Researcher: The target is a HEPN domain protein from the TACK group: MAREFARRAKEDLRSSRVLLENGLYADSVYHAQQAAEKIVKSILLLNDIVVTEQLVASHFVSVVVSRSPDEWSEKLSEIAKDLIDLEKEWLRSRYPMRKFGKLVIPSSLYDLKKAEELYEKAKKILEIVAAYAEEVYGVRLID

The starting minibinder is: MIEALEELEEQFPDFPLFVFVARVFKAFMEAKEKGELSKKSEKFLKMILKELLEDVVEESDGDDEEVKEFKKILEKVLKQ

A model of the two together, with the target as the first chain:
Amino acid sequence: MAREFARRAKEDLRSSRVLLENGLYADSVYHAQQAAEKIVKSILLLNDIVVTEQLVASHFVSVVVSRSPDEWSEKLSEIAKDLIDLEKEWLRSRYPMRKFGKLVIPSSLYDLKKAEELYEKAKKILEIVAAYAEEVYGVRLID
Amino acid sequence: MIEALEELEEQFPDFPLFVFVARVFKAFMEAKEKGELSKKSEKFLKMILKELLEDVVEESDGDDEEVKEFKKILEKVLKQ
Repeated sequence: MAREFARRAKEDLRSSRVLLENGLYADSVYHAQQAAEKIVKSILLLNDIVVTEQLVASHFVSVVVSRSPDEWSEKLSEIAKDLIDLEKEWLRSRYPMRKFGKLVIPSSLYDLKKAEELYEKAKKILEIVAAYAEEVYGVRLID
Repeated sequence: MIEALEELEEQFPDFPLFVFVARVFKAFMEAKEKGELSKKSEKFLKMILKELLEDVVEESDGDDEEVKEFKKILEKVLKQ
């Protein structure tokens, strides 16, 4: 099950890149967040935590970062920030939320620079989580 | 402090960003109170949480009393 989440995460990351290259920036951001969410769900499963809801940053902090070996704590904390950034954008891109009295339209939020930044954050999360899973759990999530 | 964060989670049903932020801060505090955070992880997470709070407050109405209360509670978390 963890490897299935990781396989689907890789597919989402590929979709994000294709959409980015074709100027579909909001859709690219959506798939970048989905890639990050799925790879995080895979490592949570390796910790015997099944998460069915969206937005997994709190679980990543409390389960993965908190329990990590000291040599991993900086890297995992850095991608925790990247995950938080992606989840903030997921909220913005899927639901035009009132920003304390101001409606924000999702399609107007993203240009190439922003979409590329968020794609790279998702790619980094996927790579670091996969390396962590292999080194610490002996599990190859991504071939 | 965790109870205050849970109350923030429940007070903002129309503001998913605030609920999200409260949940992340709550996860940090829960891990800290259980003694599960190394000093190194705690240091890095506090820096990240401070930046998250600053971003959210900067994007919000600073004169709103609910925003002021939200900020005050989360700043107390960062000082622990």

Modeller: All structures and binding outcomes here come from computed models of the complex, not from measurements.

Researcher: The first step is S41T, in the binder's third helix. What happens?

Modeller: It gives a far better predicted binder. The serine only grazes the target, whereas threonine rests against target V65 and hydrogen-bonds to S73. Its extra methyl group probably supplies nonpolar contact while the hydroxyl serves a polar partner. T41 is carried forward.

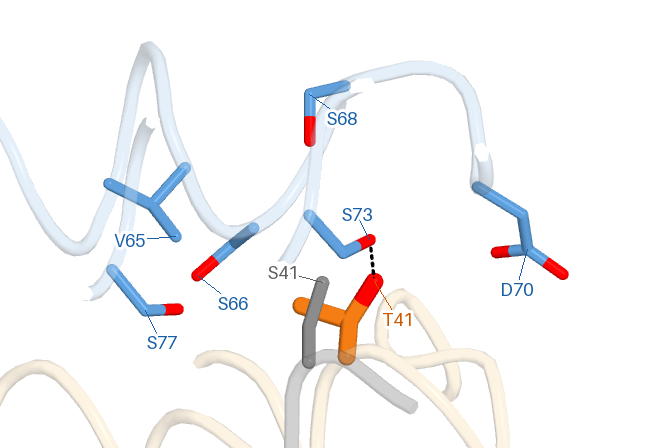
S41T near target V65, S73 and S77, with the old side chain gray, the new one orange and target residues blue. In every panel, a dashed line is a polar contact in that particular model; the description keeps to bonds found in a majority of the models.

Researcher: What about F15M, S38E and S60V, all in binder loops?

Modeller: Together they are predicted to be damaging, so they are dropped. Binder F15's contact with target K99 disappears, and V60 only brushes target M97. Binder S38 hydrogen-bonds to target D70, and glutamate replaces that bond with a nearby like charge. Repulsion may contribute, but no swap is isolated.

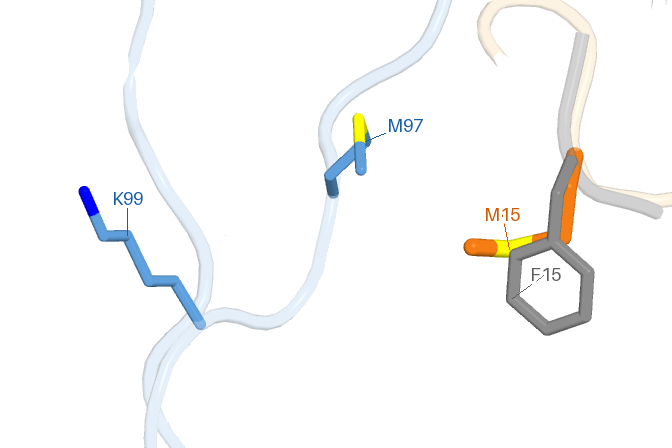
F15M beside target M97 and K99.

Researcher: And A27T in helix 2, with S38V and, in helix 3, L45Y?

Modeller: That is a far poorer predicted binder. T27 loses alanine's contact with target V61, V38 cannot hydrogen-bond to target D70, and Y45 trades target V65 for S58. The binder shifts, perhaps because the larger side chains fit badly around target V61.

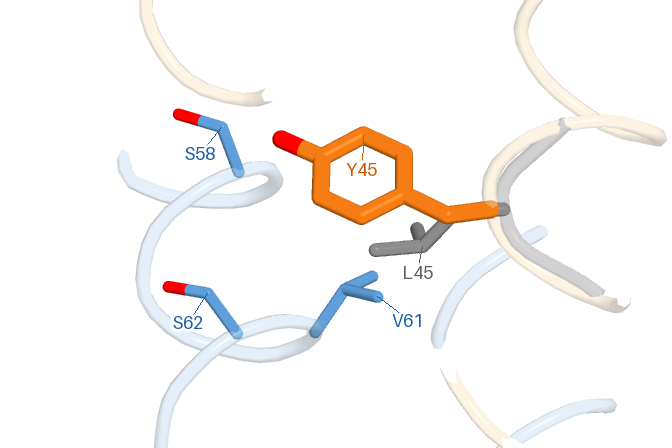
L45Y near target S58, V61 and S62, with the old binder laid onto the new pose.

Researcher: How does the combination of D14Y, F20N and S38K fare?

Modeller: It is predicted to be tolerated, without gain, so it is not kept. F20, in binder helix 2, lies against target L55, A57, I84, E87 and L91. Asparagine gives up that packing for a hydrogen bond to E87, which may compensate. In the loops, Y14 skims target K99 and K38 loses the bond to target D70, so that bond seems dispensable here.

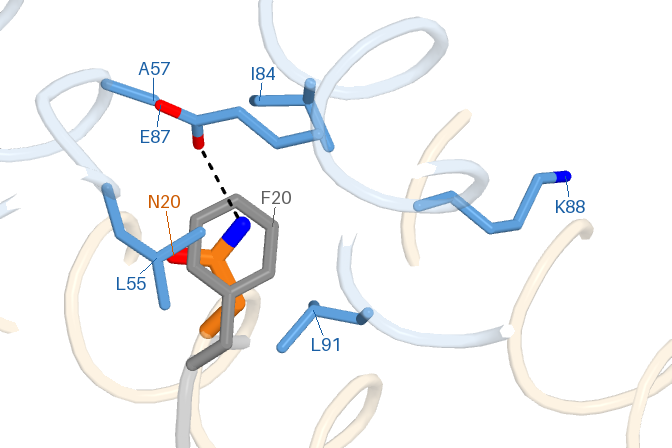
F20N among target L55, A57, I84, E87 and L91.

Researcher: Next are F18Y and A27P in helix 2, plus E66M in helix 4.

Modeller: These are predicted to be severely damaging. The binder cannot be placed reliably, so its new contacts are unknown. Beforehand, A27 touches target S58 and V61, E66 pairs with target K99, and F18 has no steady partner. Proline may disrupt the helix, and methionine cannot form a salt bridge, but their effects cannot be separated.

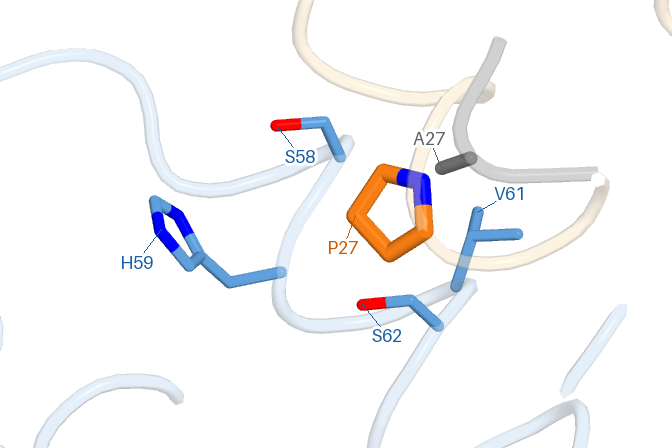
A27P near target S58, V61 and S62, with the variant laid onto the earlier pose.

Researcher: What does L37E do alone, in the loop between helices 2 and 3?

Modeller: It makes a far poorer predicted binder. Leucine sits against target S66, while glutamate finds no lasting contact. The binder shifts, and its A27 leaves target S58 and V61. A nonpolar side chain in this loop may help seat the neighbouring helix.

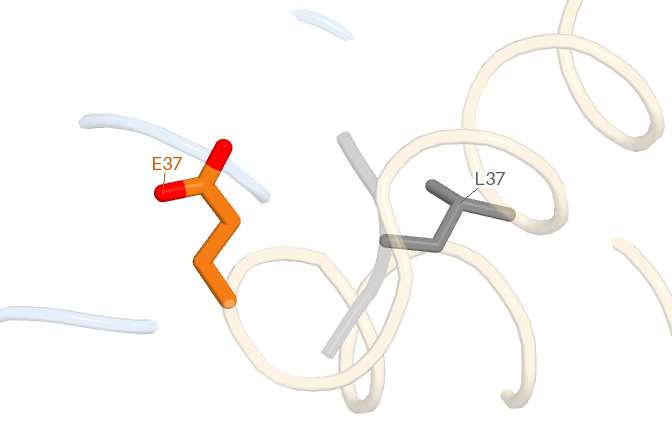
L37E, with the old binder laid onto the new pose.

Researcher: And L37V, together with F15H and F20S?

Modeller: Predicted binding is about the same as for the best design so far. H15 keeps the contact with target K99, while S20 only grazes target E87 and V37 only grazes target S66. New contacts, including a salt bridge from binder E36 to target R67, may offset the lost packing. Valine also keeps position 37 nonpolar.

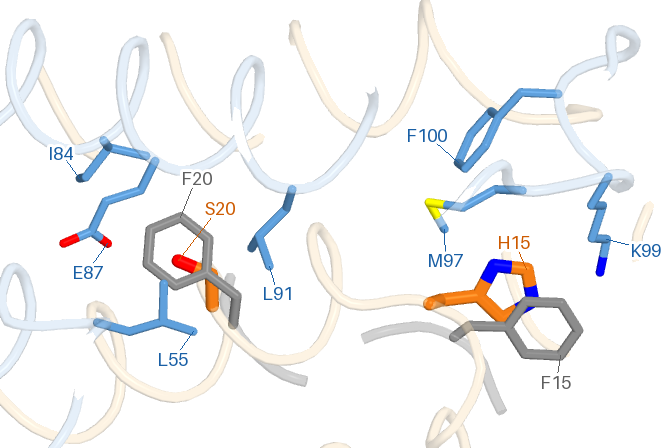
F20S and F15H near target L55, I84, E87, L91, M97 and K99.

Researcher: What follows from F44N and E58A in helix 3, with D61S in the next loop?

Modeller: The set is predicted to be tolerated, with no advantage. The F44 ring lies on target S73 and E74, and asparagine hydrogen-bonds to S73 instead, plausibly a fair exchange on a polar surface. Binder position 58 has no steady contact either way, and 61 stays at the fringe near target F100.

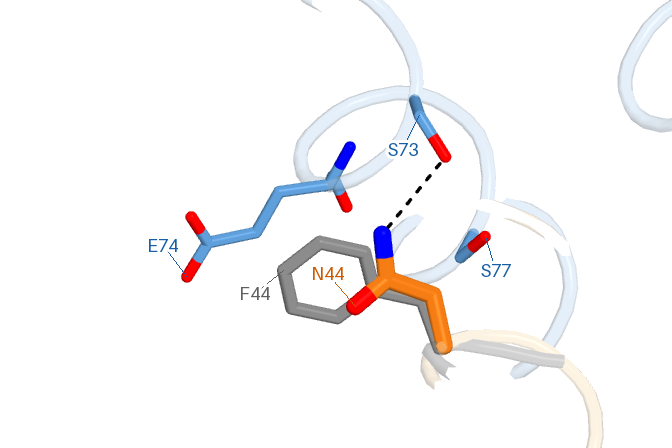
F44N beside target S73, E74 and S77.

Researcher: How about P16Y, at the start of helix 2?

Modeller: It is neutral in the prediction. Tyrosine keeps proline's contact with target Y95 and reaches M97 too, but binder D55 loses its salt bridge to target K88. The changes may cancel.

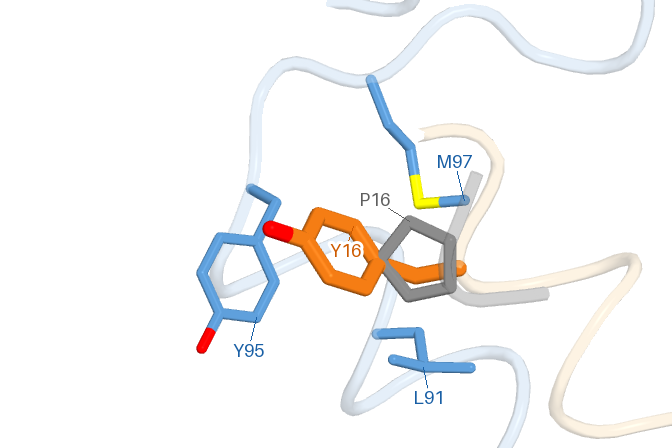
P16Y near target L91, Y95 and M97.

Researcher: The next step combines L37N, E51D and E66S.

Modeller: The result is a far poorer predicted binder. N37 loses target S66, and binder S66 lacks glutamate's salt bridge to target K99. Position 51, in helix 3, hardly reaches target K81 with either acid. A polar residue at 37 is a suspect, given L37E, though it is not isolated here.

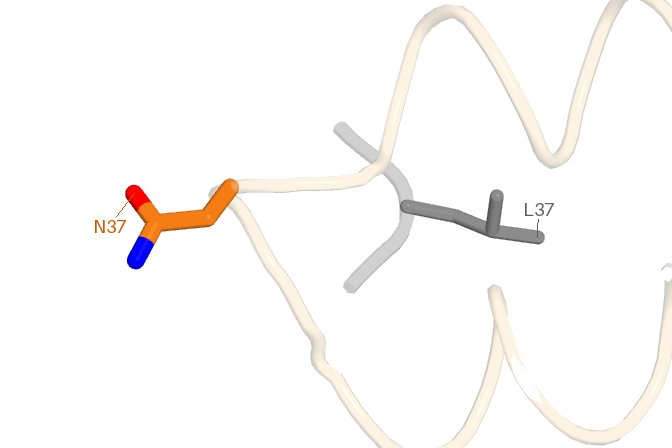
L37N, with the old binder laid onto the new pose.

Researcher: What about A31S in helix 2, with I48V and D55E in helix 3?

Modeller: They are predicted to be advantageous. S31 adds a hydroxyl that hydrogen-bonds to target S66, which alanine only brushes. The smaller V48 still rests on target S77 and K81. E55 keeps the salt bridges to target K81 and K88, and remains near the like-charged D85. Binder E36 also pairs with target R67. No single swap can take the credit, and all three join T41 in the best design so far.

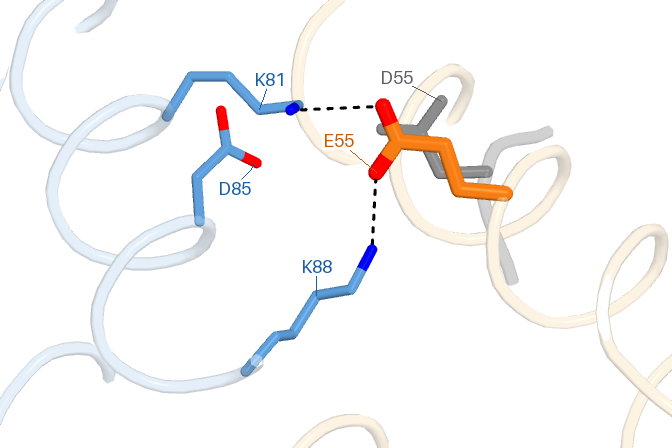
D55E among target K81, D85 and K88.

Researcher: On that design, what does F20H do?

Modeller: It is predicted to be tolerated but no better. Histidine keeps target L55, E87 and L91, loses A57 and I84, and adds a hydrogen bond to E87. Along with the asparagine and serine variants, this suggests that phenylalanine is replaceable despite its broad contact.

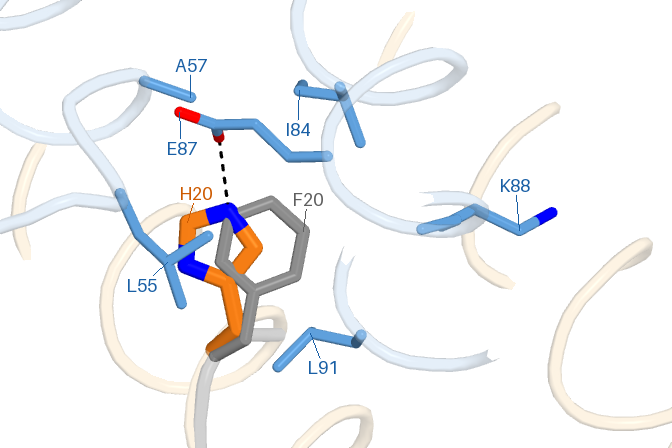
F20H among target L55, A57, I84, E87 and L91.

Researcher: And the loop swaps F15Y, L37A and D63P?

Modeller: Heavy damage is predicted. The binder adopts a different pose, with Y15 against target R98 instead of M97 and K99, and A37 away from target S66. Position 63 has no steady contact before or after, although proline could restrict the loop's shape.

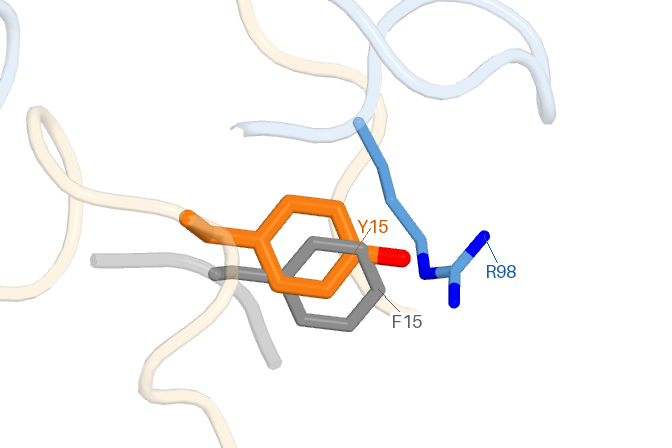
F15Y beside target R98, with the old binder laid onto the new pose.

Researcher: What if L37A comes with F44N and L52E?

Modeller: That gives a poorer predicted binder. Here A37 still touches target S66, and N44 again exchanges packing for a bond to target S73. E52, in helix 3, keeps leucine's contact with target I84 and gains salt bridges to K81 and K88, but lies near D85. A charge beside both a hydrophobic residue and an acid may be costly, though the other swaps could also be responsible.

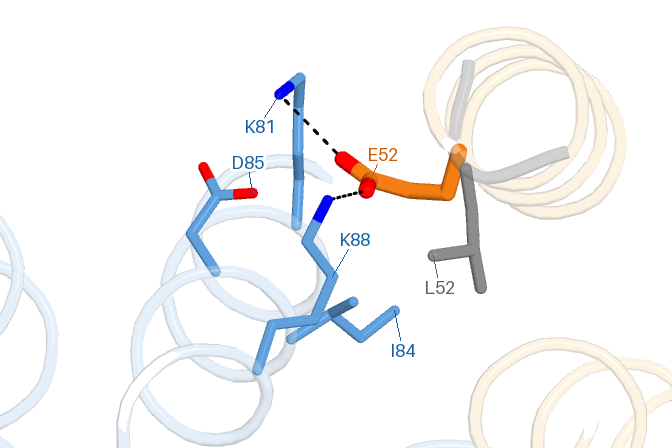
L52E among target K81, I84, D85 and K88.

Researcher: What does E58A do by itself?

Modeller: Predicted binding is essentially unchanged. Neither side chain makes steady contact with the target, so this charge on helix 3 appears unnecessary.

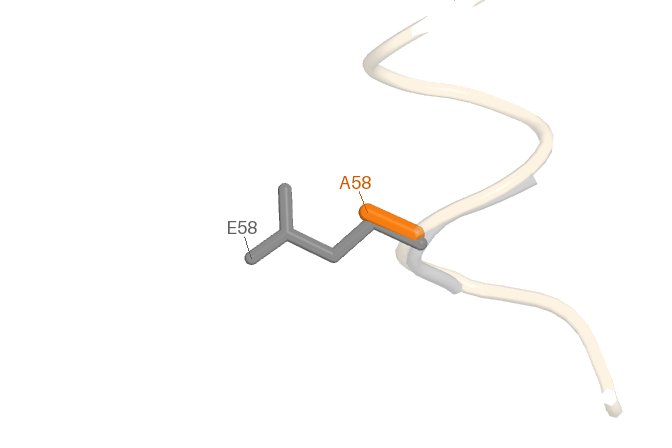
E58A on the binder.

Researcher: And R23K, in helix 2?

Modeller: The swap is predicted to be tolerated, without benefit. Both residues are long and positive, and both only skim target S58.

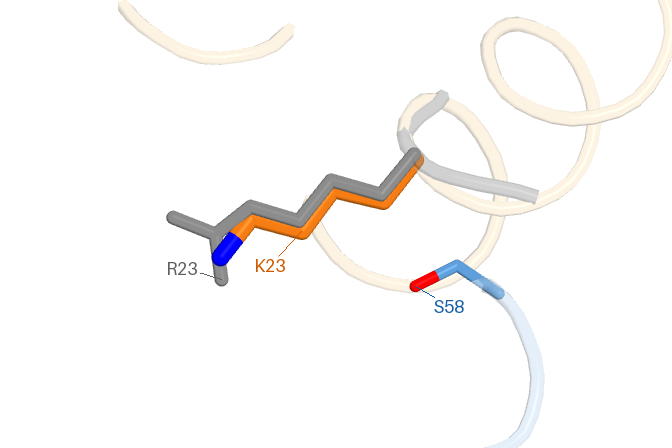
R23K beside target S58.

Researcher: How does F28R fare, further along that helix?

Modeller: It is a far poorer predicted binder. Either residue only grazes target V61, so direct contact does not explain it. Elsewhere, binder E36 loses target R67, and binder S38 and K40 lose target D70. Phenylalanine may support the binder's own fold and so position that stretch.

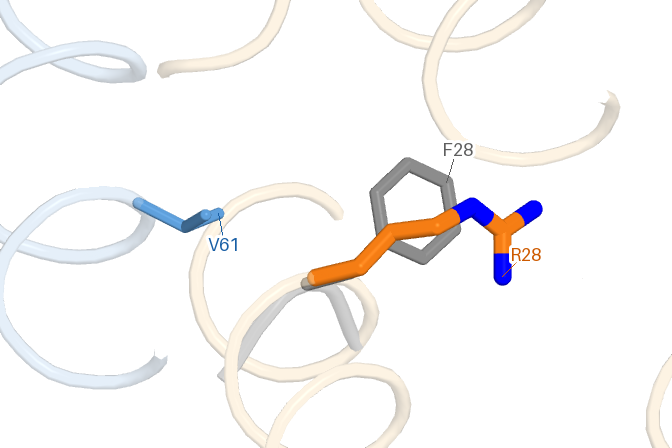
F28R beside target V61.

Researcher: What about K32V, also in helix 2?

Modeller: It is predicted to be strongly damaging. Neither residue has a steady target partner, yet the same contacts with target R67 and D70 vanish. The effect seems indirect. Valine favors helices less than lysine does and might disturb the adjoining loop.

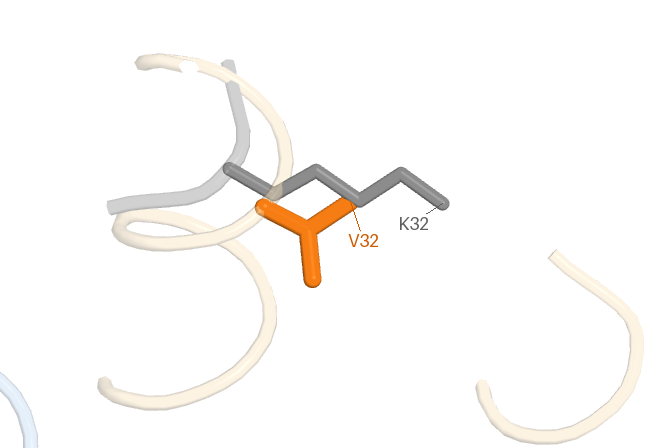
K32V on the binder.

Researcher: And D64E, in the loop before helix 4?

Modeller: It comes out about level in predicted binding and is not kept. Aspartate's salt bridge to target K99 gives way to the longer glutamate lying against target F100, apparently an even trade.

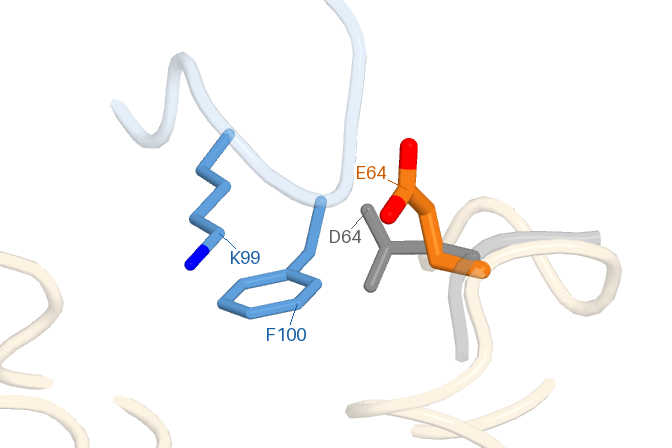
D64E near target K99 and F100.

Researcher: Which design is best overall?

Modeller: The one carrying A31S, S41T, I48V and D55E. It is a far better predicted binder than the start, with a confidently modelled interface: MIEALEELEEQFPDFPLFVFVARVFKAFMESKEKGELSKKTEKFLKMVLKELLEEVVEESDGDDEEVKEFKKILEKVLKQ

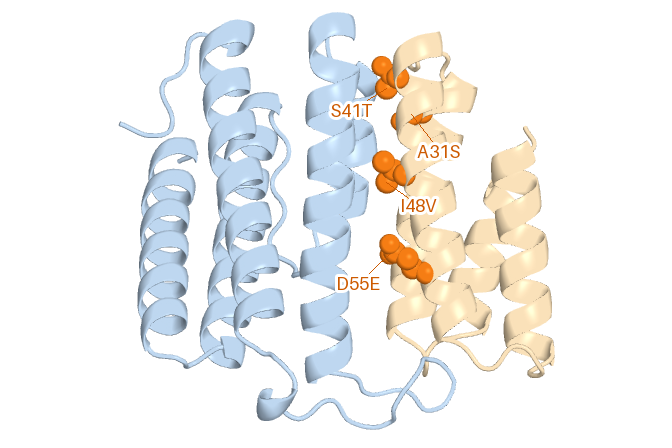
The final complex, with the target pale blue, the binder pale orange and the changed side chains as orange spheres.

Researcher: So what does this target want from a binder?

Modeller: The predictions favor a close fit of binder helices 2 and 3 and their connecting loop around target V61, V65, S66 and S73. Threonine at binder position 41 is the clearest gain, offering both packing and a hydrogen bond. The favored design also has a nonpolar residue at 37, a small alanine at 27 and leucine at 45, although the last two are changed only in combinations. Serine at 31, valine at 48 and glutamate at 55 are favored as a group.

Further along, binder acids E51, E55 and E59 meet target K81, K88 and R92, while binder L52 covers target I84, and binder D64 and E66 pair with target K99. Binder positions 20 and 44 appear to accept the polar replacements tried, and 16, 23, 58 and 64 allow some change.

The predictions argue against glutamate at 37, arginine at 28 and valine at 32. Less certainly, they disfavor asparagine or alanine at 37, proline or threonine at 27, tyrosine at 45 and an acid at 52. They favor keeping binder F28 and K32 even though these have little or no contact with the target.